Mutations in a minibinder against the phage T7 inhibitor of dGTPase

The target is the inhibitor of dGTPase from Escherichia phage T7: MGRLYSGNLAAFKAATNKLFQLDLAVIYDDWYDAYTRKDCIRLRIEDRSGNLIDTSTFYHHDEDVLFNMCTDWLNHMYDQLKDWK

The starting design is an 84-residue minibinder: HRSLAEVEELVRAYFEENRDEFRRLFAENGLSDERLEAVVRKAIDFLESYQRGSSRVYLSPDDNEAEWEVFFQMVFAVKRVLKQ

Binder residues 55 to 59 form a strand that pairs with a target strand through backbone hydrogen bonds to V26, Y28 and D30. The binder's third helix covers a hydrophobic surface that includes target L9, F12, F20 and F67, flanked by the charged K13 and E63. Its second helix meets target Y28, D30 and W31. All structures and binding effects described here are computed, not measured.

Y58V, in the binder strand, is predicted to be tolerated, with no real change. The tyrosine rests on target A25 and I27, which valine only grazes, so the ring appears dispensable. The starting design remains the best design so far.

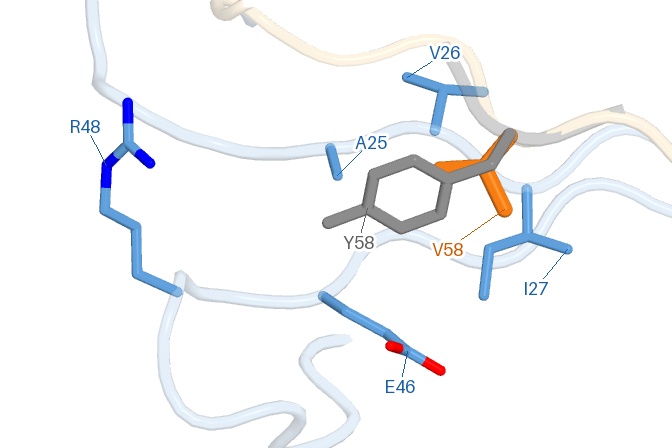
Y58V beside target A25, V26 and I27, with the old side chain in gray, the new one in orange and target residues in blue. Dashes in these pictures mark polar contacts in a single prediction; some don't hold up in repeat predictions, and the text doesn't count them.

F72M, in the third helix, is predicted to be damaging and is dropped. Phenylalanine lies against target L9, F12 and Y28, whereas methionine holds no lasting contact. A rigid ring probably fills this hydrophobic patch better than a flexible chain.

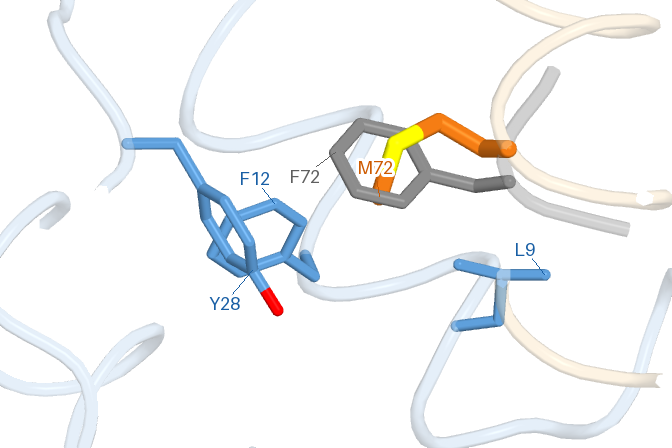
F72M with target L9, F12 and Y28.

P61A, in the loop after the binder strand, comes out level in the prediction and is not kept. Proline touches target F20, D23, L24 and R48. Alanine retains only F20, suggesting that the other contacts add little.

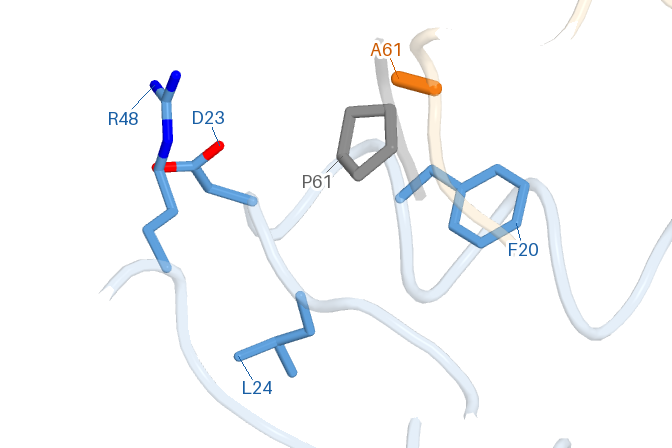
P61A with target F20, D23, L24 and R48.

The mutant P61V/W68A/Q73L is predicted to bind more weakly and is set aside. Binder V61 reaches only target F20. In the third helix, A68 loses the tryptophan's packing against target K13, T16 and F20, and L73 just brushes target L9. Since a similar loss at position 61 is tolerated, position 68 is a plausible cause, though it is not isolated.

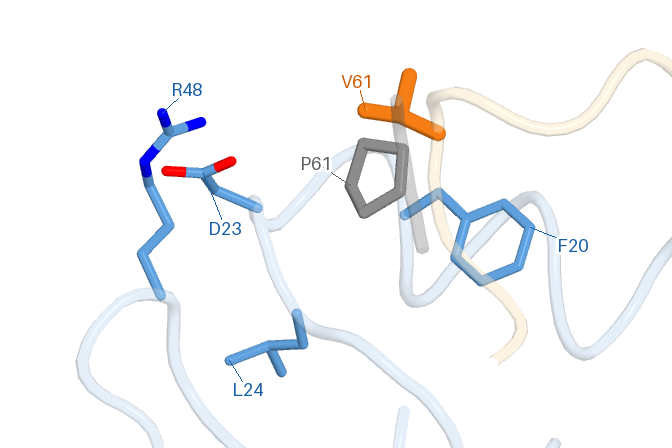
P61V with target F20, D23, L24 and R48.

F46E/S49A/K83R probably comes out behind in the prediction and is not adopted. In the second helix, a ring lying on target Y28 and D30 gives way to a carboxylate that may repel D30. Binder position 49 has no stable contact either way. Binder R83 preserves the salt bridges to target D39 and E63 and adds packing on Y32, while binder R56 loses its bridge to target D29. No single mutation can be blamed.

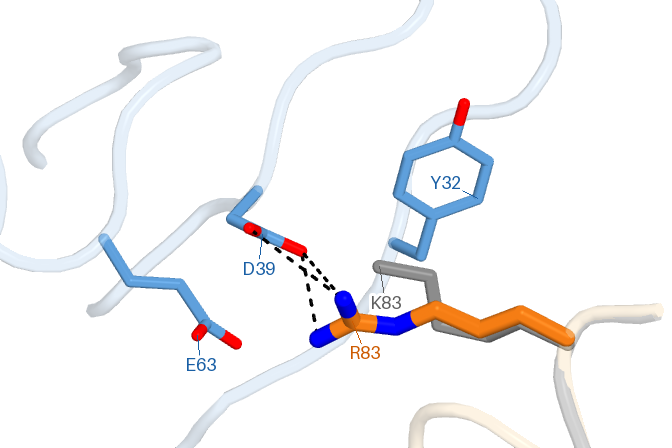
K83R with target Y32, D39 and E63, the old binder superimposed on the new pose.

Q73R/F76L/R80K, all in the third helix, is predicted to be neutral and is not retained. Binder R73 leaves target L9 for L4 and Y5, hydrogen bonding to the L4 backbone. Binder L76 touches target L9 as well as F67, and K80 gives up the salt bridge to target E63. Gains and losses may cancel.

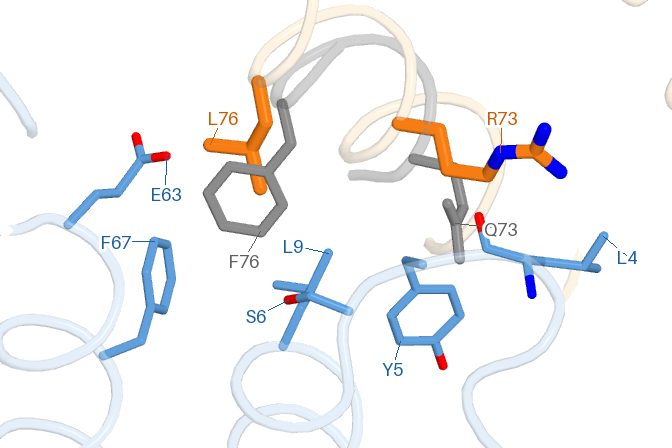
F76L and Q73R with target L4, Y5, L9, E63 and F67.

R35E leaves the prediction essentially unchanged, so the starting design still stands. Neither side chain at this second-helix position engages the target steadily, which likely explains why the charge reversal is tolerated.

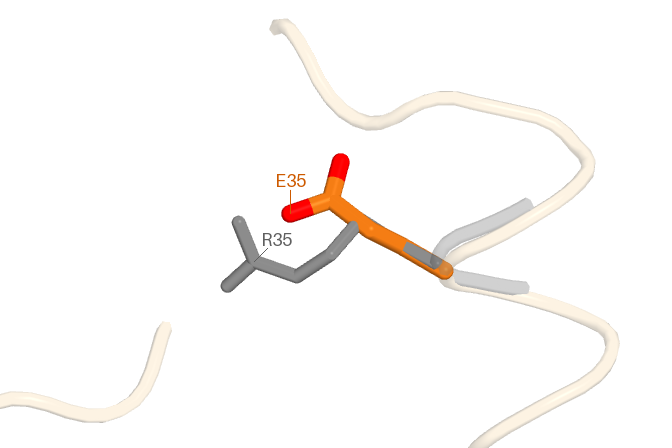
R35E, with no target residue near enough to be drawn.

F46Y is inferior by the score and is discarded. Tyrosine stays on target Y28 but replaces packing against D30 with a hydrogen bond, while binder F72 loses contact with target F12. Together with the F46E mutant, this suggests that binder position 46 prefers a nonpolar group, perhaps because polar groups are costly to remove from water.

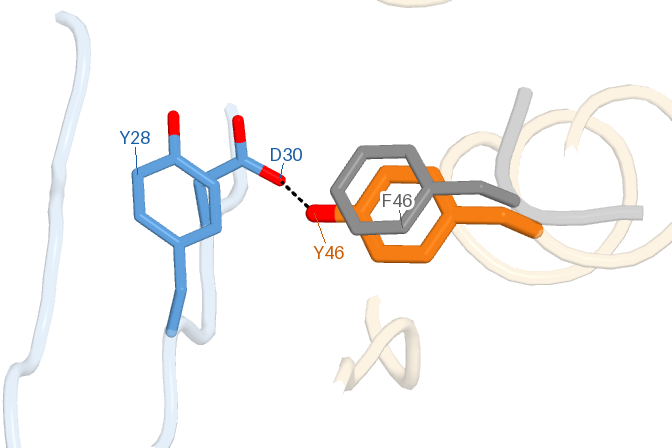
F46Y with target Y28 and D30.

W68I is predicted to bind far more tightly and becomes the best design so far. Isoleucine keeps the tryptophan's contacts with target K13 and F20 and loses the one with T16, so the contacts alone do not explain the gain. A compact, branched side chain may fit against the target helix more easily than a bulky indole, while alanine is too short to reach it.

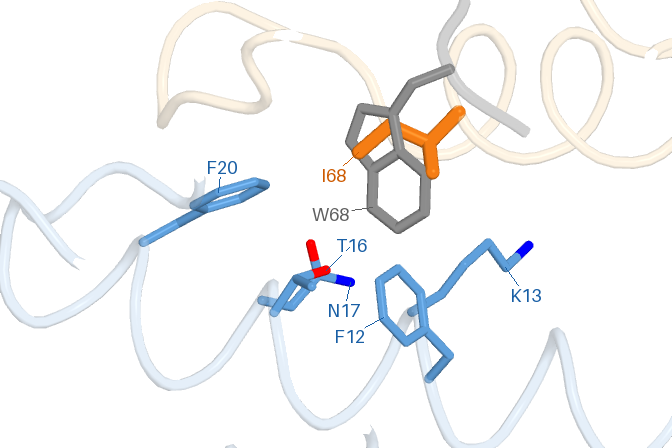
W68I with target F12, K13, T16, N17 and F20.

On this background, V57I/S60T/Q73R comes out slightly ahead in the prediction and is carried forward. Binder I57 has the same backbone pairing and packing with target Y28 as valine. Binder positions 60 and 73 remain marginal, the former near target F20 and A25, the latter near L9. Nothing in these contacts accounts for the small gain or assigns it to one mutation.

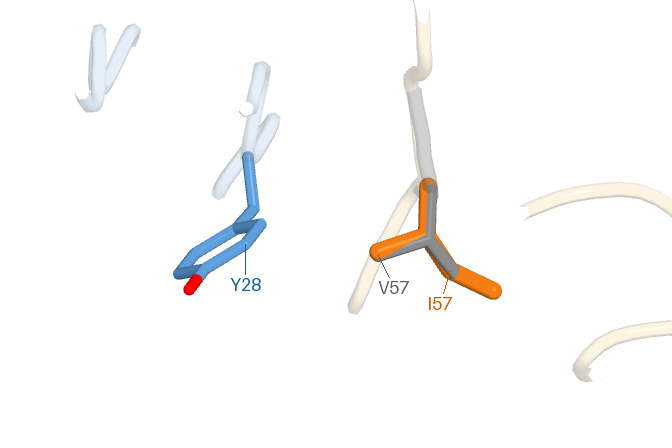
V57I with target Y28.

Y58R is probably inferior by the score, and the best design so far is unchanged. Arginine maintains the packing on target I27 and forms a salt bridge with target E46. However, binder K79 loses its bridge to target E63 and binder E69 its packing on target K13, which may offset the new ion pair.

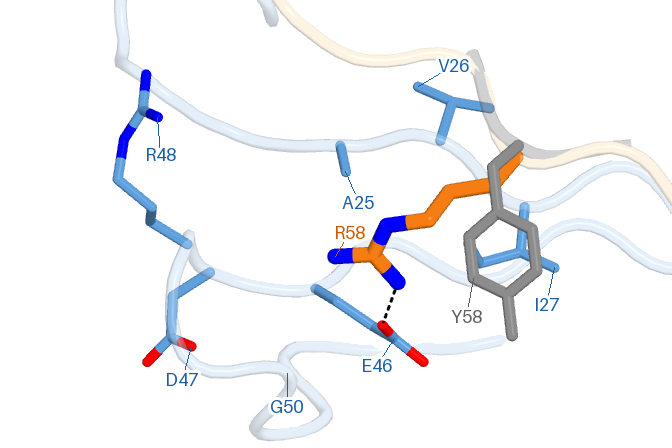
Y58R with target A25, I27, E46 and R48.

I57V/T60S/F76L is predicted to be tolerated but brings no advantage and is not kept. The two reversions leave their own contacts intact, including the pairing with target Y28, while binder position 76 shifts from target F67 to Y5. These positions seem to accept conservative replacements.

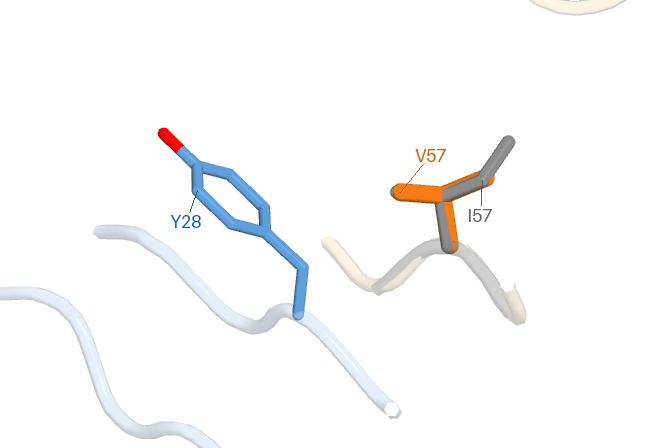
I57V with target Y28.

R73L/K83Y comes out about even in the prediction and is also left behind. Binder L73 gains packing on target G2 and L9, whereas Y83 gives up the lysine's salt bridge to target D39 and finds no stable partner. The two effects may balance, or both may be small.

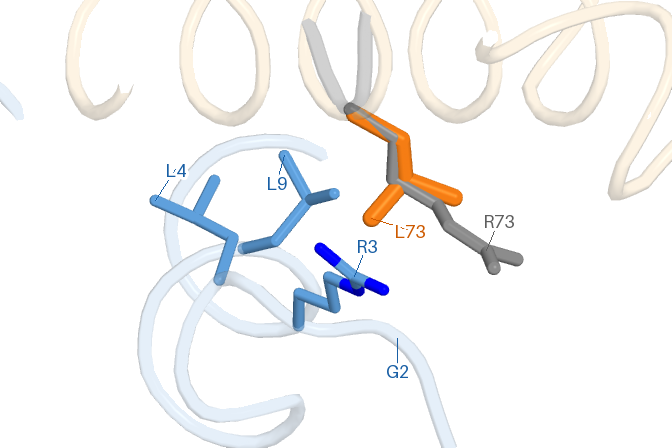
R73L with target G2, R3, L4 and L9.

R56W/K79H is predicted to be severely damaging and is rejected. In the binder strand, W56 still lies on target I27 and D29 but cannot form the salt bridge to D29. In the third helix, H79 exchanges bridges to target D30 and E63 for a hydrogen bond to E63. Losing positive charge opposite these acidic residues is the likely cause, although each mutation's share is unknown.

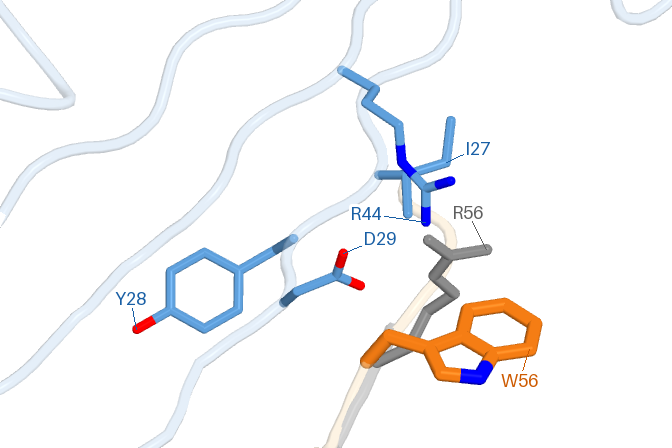
R56W with target I27, Y28, D29 and R44.

S55G/Y58R is predicted to be slightly advantageous and becomes the best design so far. Glycine preserves the backbone pairing with target D30 but lacks the serine's additional hydrogen bond to it. Arginine lies on target A25 and I27 and bridges to E46. Because Y58R alone is probably unfavorable on the same background, S55G appears to make the difference, possibly by letting the strand adjust. Its effect without R58 is untested.

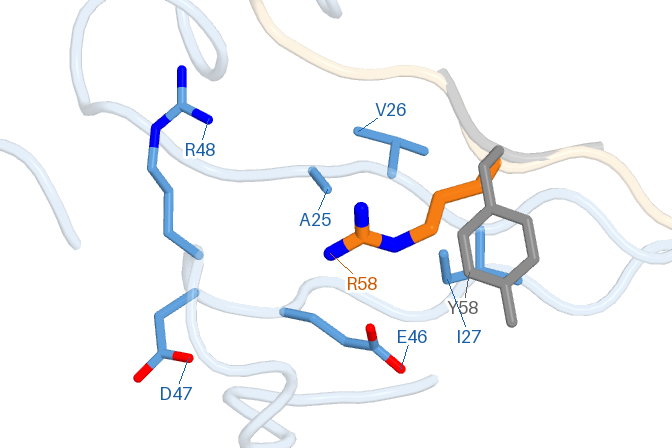
Y58R with target A25, V26, I27 and E46.

The best design overall is S55G/V57I/Y58R/S60T/W68I/Q73R: HRSLAEVEELVRAYFEENRDEFRRLFAENGLSDERLEAVVRKAIDFLESYQRGSGRIRLTPDDNEAEIEVFFRMVFAVKRVLKQ

Its interface is modelled with confidence, and it is predicted to bind far more tightly than the starting design, with W68I providing the largest step.

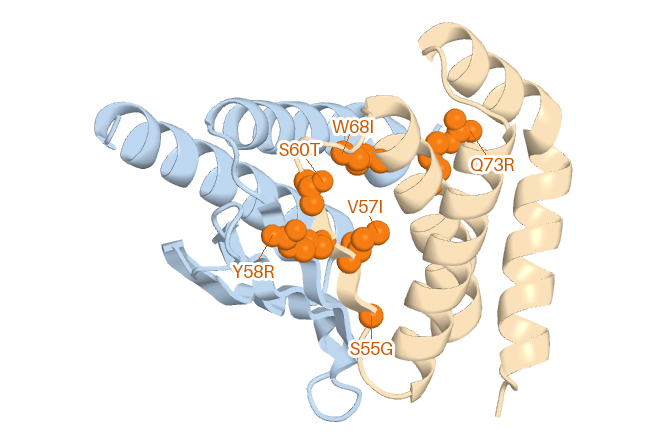
The whole final complex, with the target in pale blue, the binder in pale orange and side chains that differ from the start as orange spheres.

Against this target, the predictions favor a binder strand paired with target V26, Y28 and D30, supported by well-fitted hydrophobic side chains. These are a medium-sized, branched residue at binder position 68 against target K13 and F20, phenylalanine at 72 against target L9, F12 and Y28, and phenylalanine at 46 against target Y28 and D30. Binder Y50 and L59 also pack on the target, but are never varied. In the strand, valine or isoleucine suits position 57, and arginine at 58 is favored only alongside glycine at 55.

The predictions also favor positive side chains at binder positions 56 and 79, facing target D29 and D30, while positions 61, 73, 76 and 83 allow some latitude. They argue against a polar group at 46, methionine at 72, a very bulky or probably a very small residue at 68, and removing the charges at 56 and 79 together.